# Nanobody variants against a phytanoyl-CoA dioxygenase

The target is phytanoyl-CoA dioxygenase from Rhodobacterales: MSEFHARGWVRFPYDDALVGWAEQALPAARASVTDPAFARWHDCEGTWFVGVDALDNDAQGRVAGSSALGGAAIEMAYRQFGPIDLHKGQVSVIYPGYPKPRQGESESAARYRAKRDAAHVDGLKPNGPARQRRVDEPHAWVLGIPLTEASAGAAPMVVWEGSHKILGAAFRRALKDVPQKDLARTDVTATYQAARREVFDSCPRIELPARPGEAYLLHRHCLHGVAPWADGAQAGPDGRMIAYFRPELPGGVAQWLESP

The starting nanobody, numbered sequentially rather than by an antibody scheme: EVQLVESGGGLVQPGGSLRLSCAASGFTFSKYRMSWVRQAPGKGLEWIGRIFSSGLIGYNPSLKSLVTISRDNSKNTLYLQMNSLRAEDTATYYCARDEEPGIGGDREHTEYWGQGTTVTVSS

Predicted complex (target, then binder):
């Protein structure tokens, strides 16, 4: 049984191929932060550039003349479900002062989100007038690739170890009798919220700081978030910049639900 | 102001084909993911597929054999090609601007939807 499946996450030590890729990706990622087409992604009162689809890579991760994305991290990711074409990567940049409130967020909601590290499972965005959560994006996994140096307290990724087992079981129970054609439109809000509360009560919180050349891979059901920027934590003017890839499973929500 | 306008619906015979269009304005179309969604009479919304800014496409596996999504960024237009249509494909078809909140984001508040275009599959 792999460490990844047992814990819900794994980190990768420095890899020459990956640092080479990150060095070539960085200028394109930096340019995206100031691109007017991505101005909507500046949030949290300027302390977070969300940057979805902002990295100009191809389906194999080539960016700015780089080779395809290579190394132990992507090889392990592709061992889970085979190679999957990559979307344009997310360029996530966090700055000192994170987290400030998001646009339109109440003060109480902002305090709660900060206290709980913005903990979530990807692809369950609330939709429609009732703000119901559905498995909208059945991601295969979450791959994080640091592009810039930052100290360990500079808003690191946070994971709840073992949470993928709690959340996975909860979703399988909630959706077990739902026909495949209806899986993506079924409300899972109550299930998700209850499972997340259980995770906070029973799973260890682990911070995953990482540097260029390193990486981390999260199980699709692993609860994760971003810690607040700690007092005294340091980064250069590019902040804490991470490239994320979360390709969708070709088997859709059914595959997302039932696979290990 | 974001606007999405679907067209191309109508009556089609079983086994027929139809191409729907969605004209987009008020935003940088080429930088957004876009989706097609349908709602059959008396049923809930059914996601058809998503096309990324790169042109990569994710389909609802139940519909993959029936549909092809494409986009023309020079015309700010999203397309849905439907083939081998059946009576059960009768629905109102909507295009939507698909916006993903990202890592660390638990908020997605407003999707932008078109008015929809009605497809009726009948003999």
């Amino acid at each position: 049984m792999s460490e990844f499946h047992a814990r819900g996450w794994v980190r990768f030590p420095y890899d020459d191929a990956l640092v080479g890729w990150a060095e070539q990706a960085l200028p394109a990622a930096r340019a995206s932060v100031t691109d007017p087409a991505f101005a909507r992604w500046h949030d949290c009162e300027g302390t977070w550039f969300v940057g979805v689809d902002a990295l100009d890579n191809d389906a194999q991760g080539r960016v700015a003349g780089s080779s395809a994305l290579g190394g132990a991290a992507i090889e392990m990711a592709y061992r889970q479900f085979g190679p999957i074409d990559l979307h344009k990567g997310q360029v996530s940049v966090i700055y000192p002062g994170y987290p400030k409130p998001r646009q339109g967020e109440s003060e109480s909601a902002a305090r709660y989100r900060a206290k709980r590290d913005a903990a979530h499972v990807d692809g369950l965005k609330p939709n429609g007038p009732a703000r119901q959560r559905r498995v909208d994006e059945p991601h295969a996994w979450v791959l994080g690739i640091p592009l810039t140096e930052a100290s360990a307290g500079a808003a690191p990724m946070v994971v709840w170890e073992g949470s993928h087992k709690i959340l996975g079981a909860a979703f399988r129970r909630a959706l077990k009798d739902v026909p495949q054609k209806d899986l993506a439109r079924t409300d899972v809000t109550a299930t998700y919220q209850a499972a997340r509360r259980e995770v906070f009560d029973s799973c260890p919180r682990i911070e995953l700081p990482a540097r260029p050349g390193e990486a981390y891979l999260l199980h699709r059901h692993c609860l994760h978030g971003v810690a607040p920027w700690a007092d005294g934590a340091q980064a250069g003017p590019d902040g804490r910049m991470i490239a994320y890839f979360r390709p969708e499973l070709p088997g859709g929500v059914a595959q997302w639900l039932e696979s290990p | 102001e974001v606007q999405l306008v679907e067209s191309g619906g109508g009556l089609v015979q079983p086994g027929g084909s139809l191409r729907l269009s969605c004209a987009a304005s008020g935003f940088t179309f080429s930088k957004y993911r876009m989706s097609w969604v349908r709602q059959a009479p008396g049923k809930g919304l059914e996601w058809i597929g998503r096309i990324f800014s790169s042109g990569l496409i994710g389909y609802n596996p139940s519909l993959k054999s029936l549909v092809t999504i494409s986009r023309d960024n020079s015309k700010n237009t999203l397309y849905l090609q439907m083939n081998s249509l059946r009576a059960e494909d009768t629905a109102t078809y909507y295009c939507a601007r698909d916006e993903e909140p990202g890592i660390g984001g638990d908020r997605e508040h407003t999707e932008y939807w078109g008015q929809g275009t009605t497809v009726t599959v009948s003999s």

All structures here are modeled, so every effect on binding is a prediction, not a measurement.

## p.Asp98Gly, p.Glu99Gln and p.Gly104Pro

What happens when CDR3 loses two acids and gains a proline?

Computed binding goes down, so the starting nanobody remains the parent sequence. Binder Asp98 and Glu99 form salt bridges with target Lys125 and Arg40, respectively, and both are lost. A hydrogen bond from Gln99 to target Asn127 and packing of Pro104 against target Trp48 apparently fail to compensate.

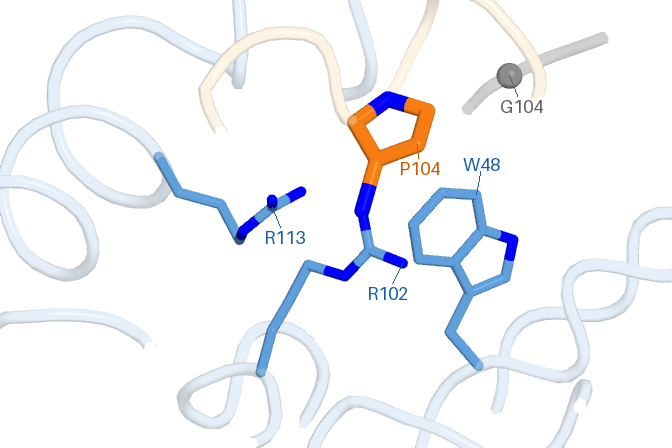
p.Gly104Pro near target Trp48 and Arg102, with the old binder laid onto the new pose (old side chain gray, new orange, target blue). Throughout, dashed lines are the polar contacts of just the one model drawn; the discussion ignores those that don't recur across predictions.

## p.Arg33Gln, p.Gly102Phe and p.Gly104Arg

How does neutralizing a CDR1 arginine combine with enlarging two CDR3 glycines?

This design is a much poorer predicted binder and cannot be placed reliably. In the parent sequence, Arg33 pairs with target Asp53 and Glu137, while both glycines graze target His120. Lost charge pairing or crowding could be responsible.

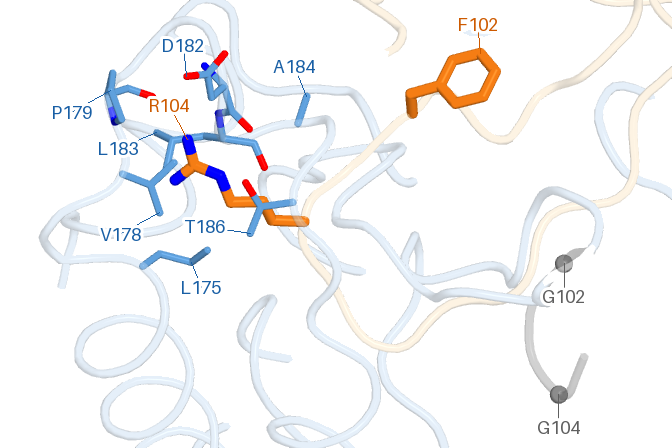
p.Gly104Arg and p.Gly102Phe laid onto the earlier pose, with target Leu175, Val178 and Asp182.

## p.Gly58Tyr and p.His109Val

What do a CDR2 tyrosine and a CDR3 valine do?

They are predicted to stabilize the complex, and both enter the parent sequence. Where binder Gly58 has no lasting contact, Tyr58 lies against target Glu248 and hydrogen-bonds to its backbone. Binder position 109 trades a backbone hydrogen bond to target Arg131 for packing against target Lys125. Added contact surface at either site may explain the gain.

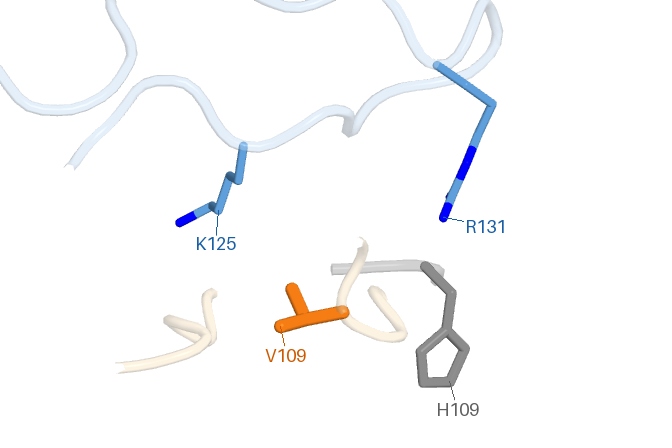
p.His109Val with target Lys125 and Arg131.

## p.Arg50Tyr and p.Ser53Ile

How does a more hydrophobic CDR2 fare?

The pair is computed to be strongly unfavorable, leaving no dependable binding mode. Binder Arg50 forms salt bridges with target Asp136 and Glu248, which tyrosine cannot reproduce. That seems the likelier cause, since binder Ser53 only brushes target Lys88, but the changes are not tested separately.

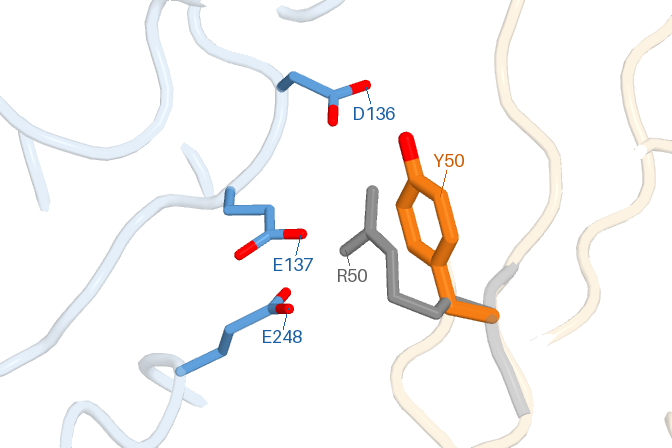
p.Arg50Tyr laid onto the earlier pose, with target Asp136, Glu137 and Glu248.

## p.Arg33Ala and p.Gly102Ile

What follows from trimming the CDR1 arginine and putting a branched residue in CDR3?

Computed binding goes down sharply, and the binder's placement becomes uncertain. Alanine cannot pair with target Asp53 and Glu137, and isoleucine may crowd the space beside target Val50 and Val52.

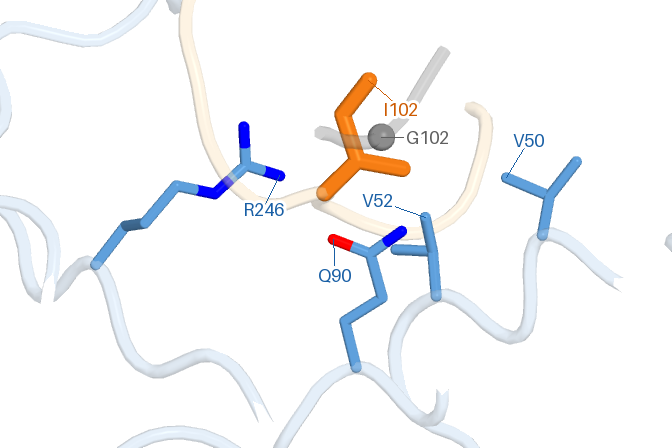
p.Gly102Ile laid onto the earlier pose, with target Val50, Val52, Gln90 and Arg246.

## p.Tyr58Leu and p.Glu108Gln

What if the CDR2 tyrosine becomes leucine and a CDR3 acid becomes an amide?

The result is a far poorer predicted binder without a settled pose. Leucine lacks the hydroxyl available for bonding to the backbone of target Glu248, while binder Glu108 only skims target Pro126 and Arg131. These contacts do not explain so large a drop.

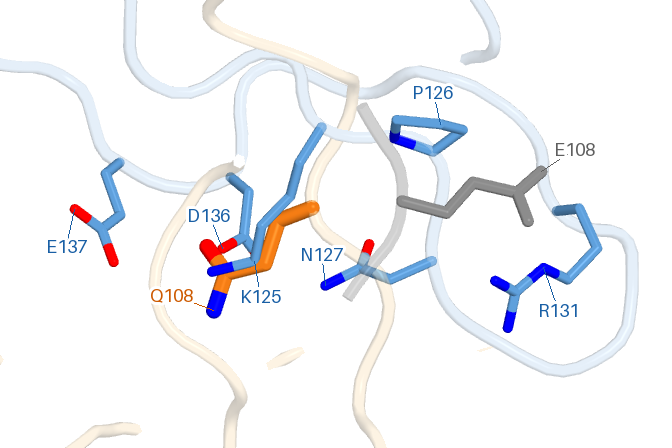
p.Glu108Gln laid onto the earlier pose, with target Lys125, Pro126 and Arg131.

## p.Tyr58Leu, p.Glu99Asn and p.Ile103Tyr

How does the same leucine behave alongside different CDR3 changes?

The set is predicted to destabilize the complex. Binder Leu58 still touches target Glu248 but makes no hydrogen bond, and Asn99 gives up the salt bridge to target Arg40. Binder Tyr103 rests against target Val52, Gln90 and Arg246 but loses the backbone hydrogen bond to Gln90. These polar losses may outweigh new backbone bonds elsewhere in the loop.

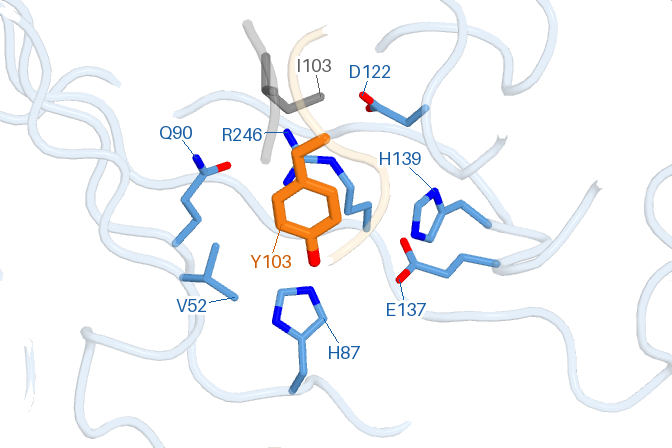
p.Ile103Tyr with target Val52, Gln90 and Arg246, the old binder laid onto the new pose.

## p.Arg50Glu, p.Ser53Tyr and p.Glu100Arg

What comes of swapping charges between CDR2 and CDR3 while adding a tyrosine?

Computed binding goes down steeply. Binder Glu50 now faces target Glu248, acid against acid, and binder Arg33 loses its bridge to target Glu137. Binder Arg100 does pair with target Asp136 and Glu137, but sits near the positive target Lys125. Neither those pairs nor the contacts of Tyr53 with target Asp53 and Lys88 seem to offset the losses.

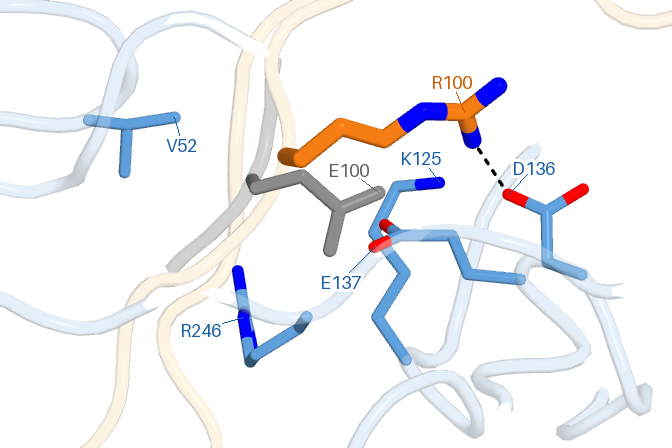
p.Glu100Arg with target Lys125, Asp136 and Glu137.

## p.Tyr32Trp, p.Ser54Met and p.Ile103Val

What does resizing one side chain in each CDR do?

It is computed to be highly unfavorable, and no trustworthy pose emerges. In the parent sequence, Tyr32 hydrogen-bonds to target Arg40, Ser54 meets target Lys88, and Ile103 nestles against target Val142, Tyr244 and Arg246. Extra bulk at the first two sites or shorter reach at the third could spoil the fit.

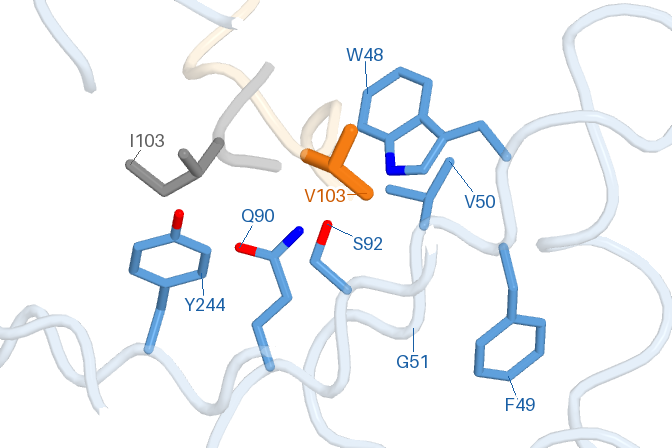
p.Ile103Val laid onto the earlier pose, with target Trp48, Gln90 and Tyr244.

## p.Glu100Gln, p.Gly105Tyr and p.Arg107Asn

How does CDR3 respond to two amides and an aromatic ring?

Computed binding is essentially unchanged, and the parent sequence is kept. The amides remove like-charge encounters with target Glu137 and Arg102, and binder Tyr105 leans on target Trp48 and Arg102. However, binder Asp106 loses its bridge to target Arg196 and binder Gly104 its backbone bond to target Arg113, so gains and losses plausibly cancel.

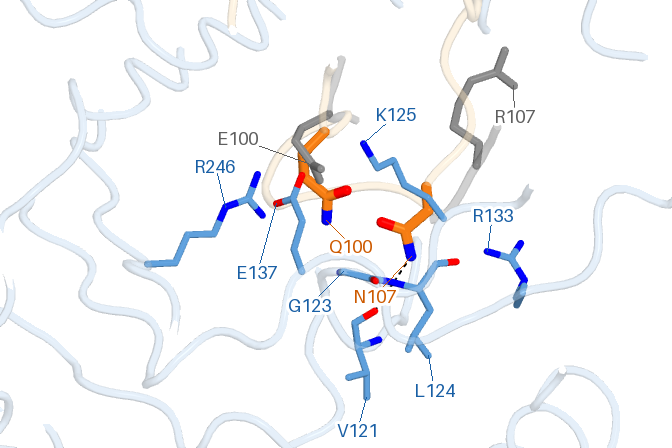
p.Glu100Gln and p.Arg107Asn with target Lys125, Glu137 and Arg246.

## p.Tyr32His and p.Ile103Leu

What is the effect of two fairly conservative changes in CDR1 and CDR3?

The design is a poorer predicted binder. Binder His32 preserves the hydrogen bond and packing with target Arg40, although binder Arg97 now approaches that positive charge. Binder Leu103 contacts target His120 and Tyr244 but loses target Val142, Arg246 and the bond to Gln90. Repulsion or altered branching may account for the decline.

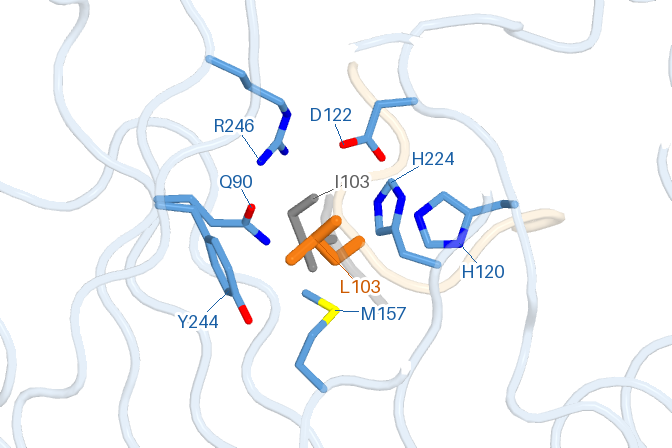
p.Ile103Leu with target Gln90, His120, Tyr244 and Arg246.

## p.Tyr32Glu and p.Phe52Arg

What if aromatic residues in CDR1 and CDR2 become charged?

Computed binding goes up, and this design becomes the parent sequence. Binder Glu32 replaces the hydrogen bond to target Arg40 with a salt bridge. Binder Arg52 keeps phenylalanine's packing against target His87 and takes over the bridge to target Asp53 from binder Arg33. Each new charge meets its opposite, a likely source of the joint benefit.

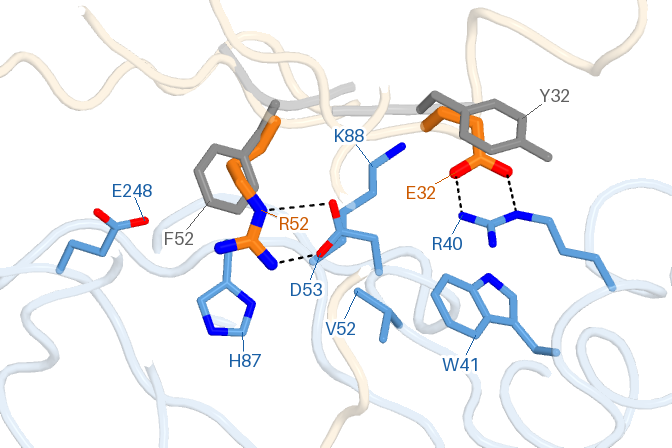
p.Phe52Arg and p.Tyr32Glu with target Arg40, Asp53 and His87.

## p.Glu99Arg, p.Glu100Asp and p.Gly105Met

How do a charge reversal, a shorter acid and a methionine combine in CDR3?

Together they are computed to be favorable, and all join the parent sequence. Binder position 99 gives up its bridge to target Arg40 and lies along target Lys125. Binder Glu100 pairs with target Arg246 but sits near target Glu137, whereas Asp100 pairs with target Arg102 and touches target Trp41, perhaps easing repulsion. Binder Met105, like the glycine it replaces, makes only glancing contact.

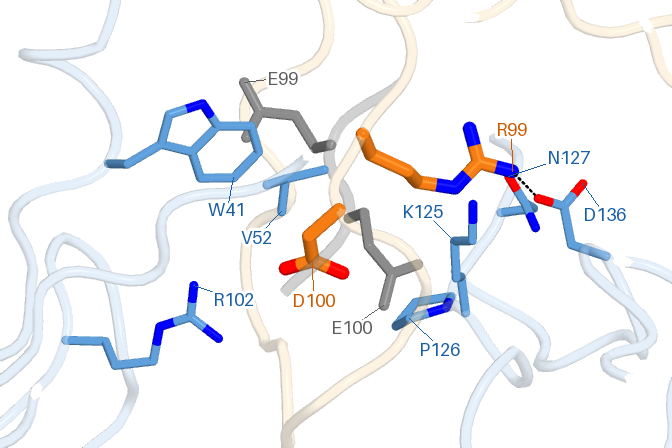
p.Glu100Asp and p.Glu99Arg with target Trp41, Arg102 and Lys125.

## p.Arg33His, p.Tyr58Arg and p.Asp106Phe

What results from altering charge in all three CDRs?

The changes are predicted to destabilize the complex severely, with no reliable placement. Histidine probably cannot sustain the bridge from binder Arg33 to target Glu137. The design also removes the tyrosine ring beside target Glu248 and an acid near target Arg133, so the cause remains unresolved.

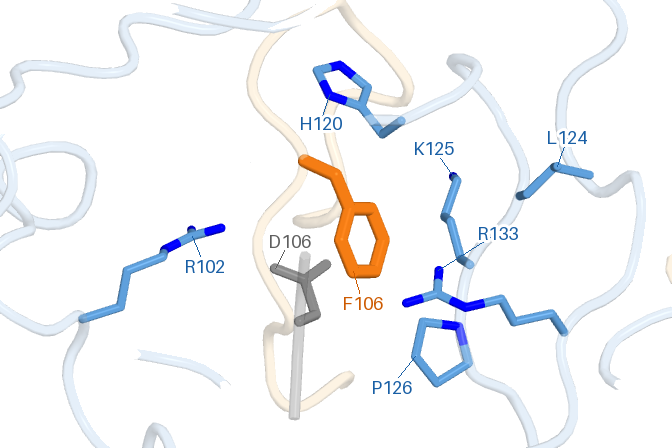
p.Asp106Phe laid onto the earlier pose, with target Pro126 and Arg133.

## p.Tyr58Ile, p.Ile103Pro and p.Met105Gly

How does a CDR2 isoleucine fare with proline and glycine in CDR3?

Computed binding goes down. Binder Ile58 still meets target Glu248, and Gly105 stays peripheral. Binder Pro103 keeps contact with target Trp48 but exchanges target Arg246 for His120 and a backbone bond to Arg102. Proline may reshape the loop, since binder Pro101 loses its backbone hydrogen bond with target Gly123.

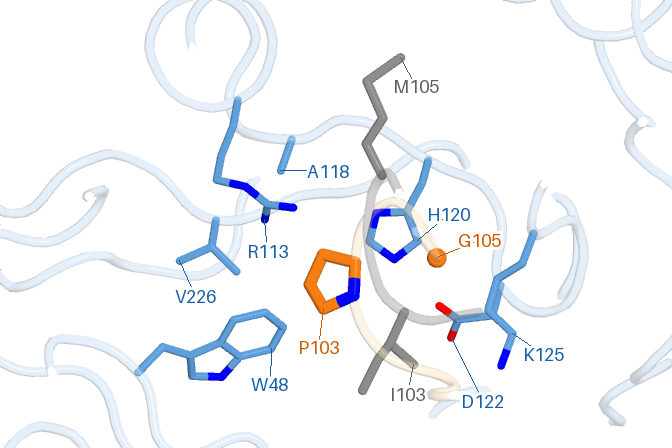
p.Ile103Pro and p.Met105Gly with target Trp48, Arg113 and His120.

## p.Asp100Thr and p.Gly102Ile

What do two beta-branched residues do in CDR3?

They are computed to be unfavorable. Binder Thr100 still touches target Trp41 but cannot form the salt bridge with target Arg102. Binder Ile102 settles against target Trp48 and Val50, while the backbone bonds from binder positions 101 and 102 to target Gly123 disappear. The new packing seems worth less than the polar contacts it replaces.

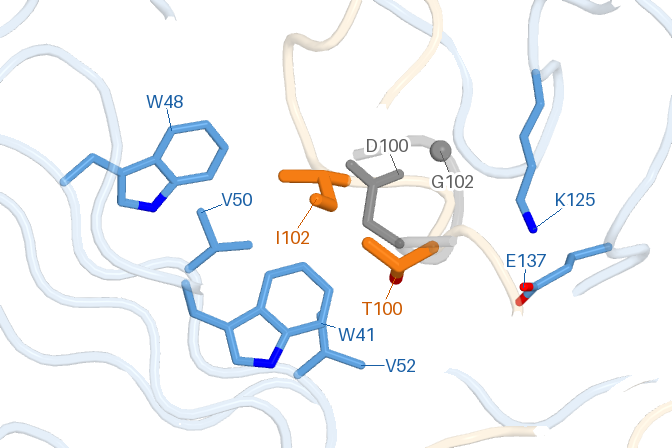
p.Gly102Ile and p.Asp100Thr with target Trp41, Trp48 and Val50, the old binder laid onto the new pose.

## What the predictions favor

The best design carries p.Tyr32Glu, p.Phe52Arg, p.Gly58Tyr, p.Glu99Arg, p.Glu100Asp, p.Gly105Met and p.His109Val. It is a far better predicted binder than the start, with a confidently modeled interface.

Its sequence: EVQLVESGGGLVQPGGSLRLSCAASGFTFSKERMSWVRQAPGKGLEWIGRIRSSGLIYYNPSLKSLVTISRDNSKNTLYLQMNSLRAEDTATYYCARDRDPGIGMDREVTEYWGQGTTVTVSS

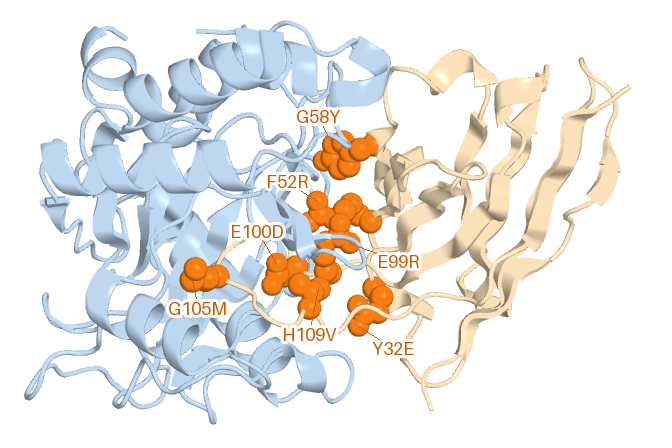
The whole final complex, target pale blue and binder pale orange, with side chains that differ from the start as orange spheres.

Because every design combines changes, preferences at single positions are inferences. The predictions chiefly favor locally matched charges. Binder arginines at 33, 50 and 52 face the target's acidic Asp53, Asp136, Glu137 and Glu248. Binder acids at 32, 98 and 100 meet target Arg40, Lys125 and Arg102, respectively.

For shape, they favor binder Tyr58 against target Glu248, binder Pro101 and Gly102 with their backbone beside target Gly123, and binder Ile103 against target Trp48 and Arg246. They disfavor designs that remove binder Arg33 or Arg50, enlarge Gly102, or replace Tyr58 or Ile103, even with similar side chains.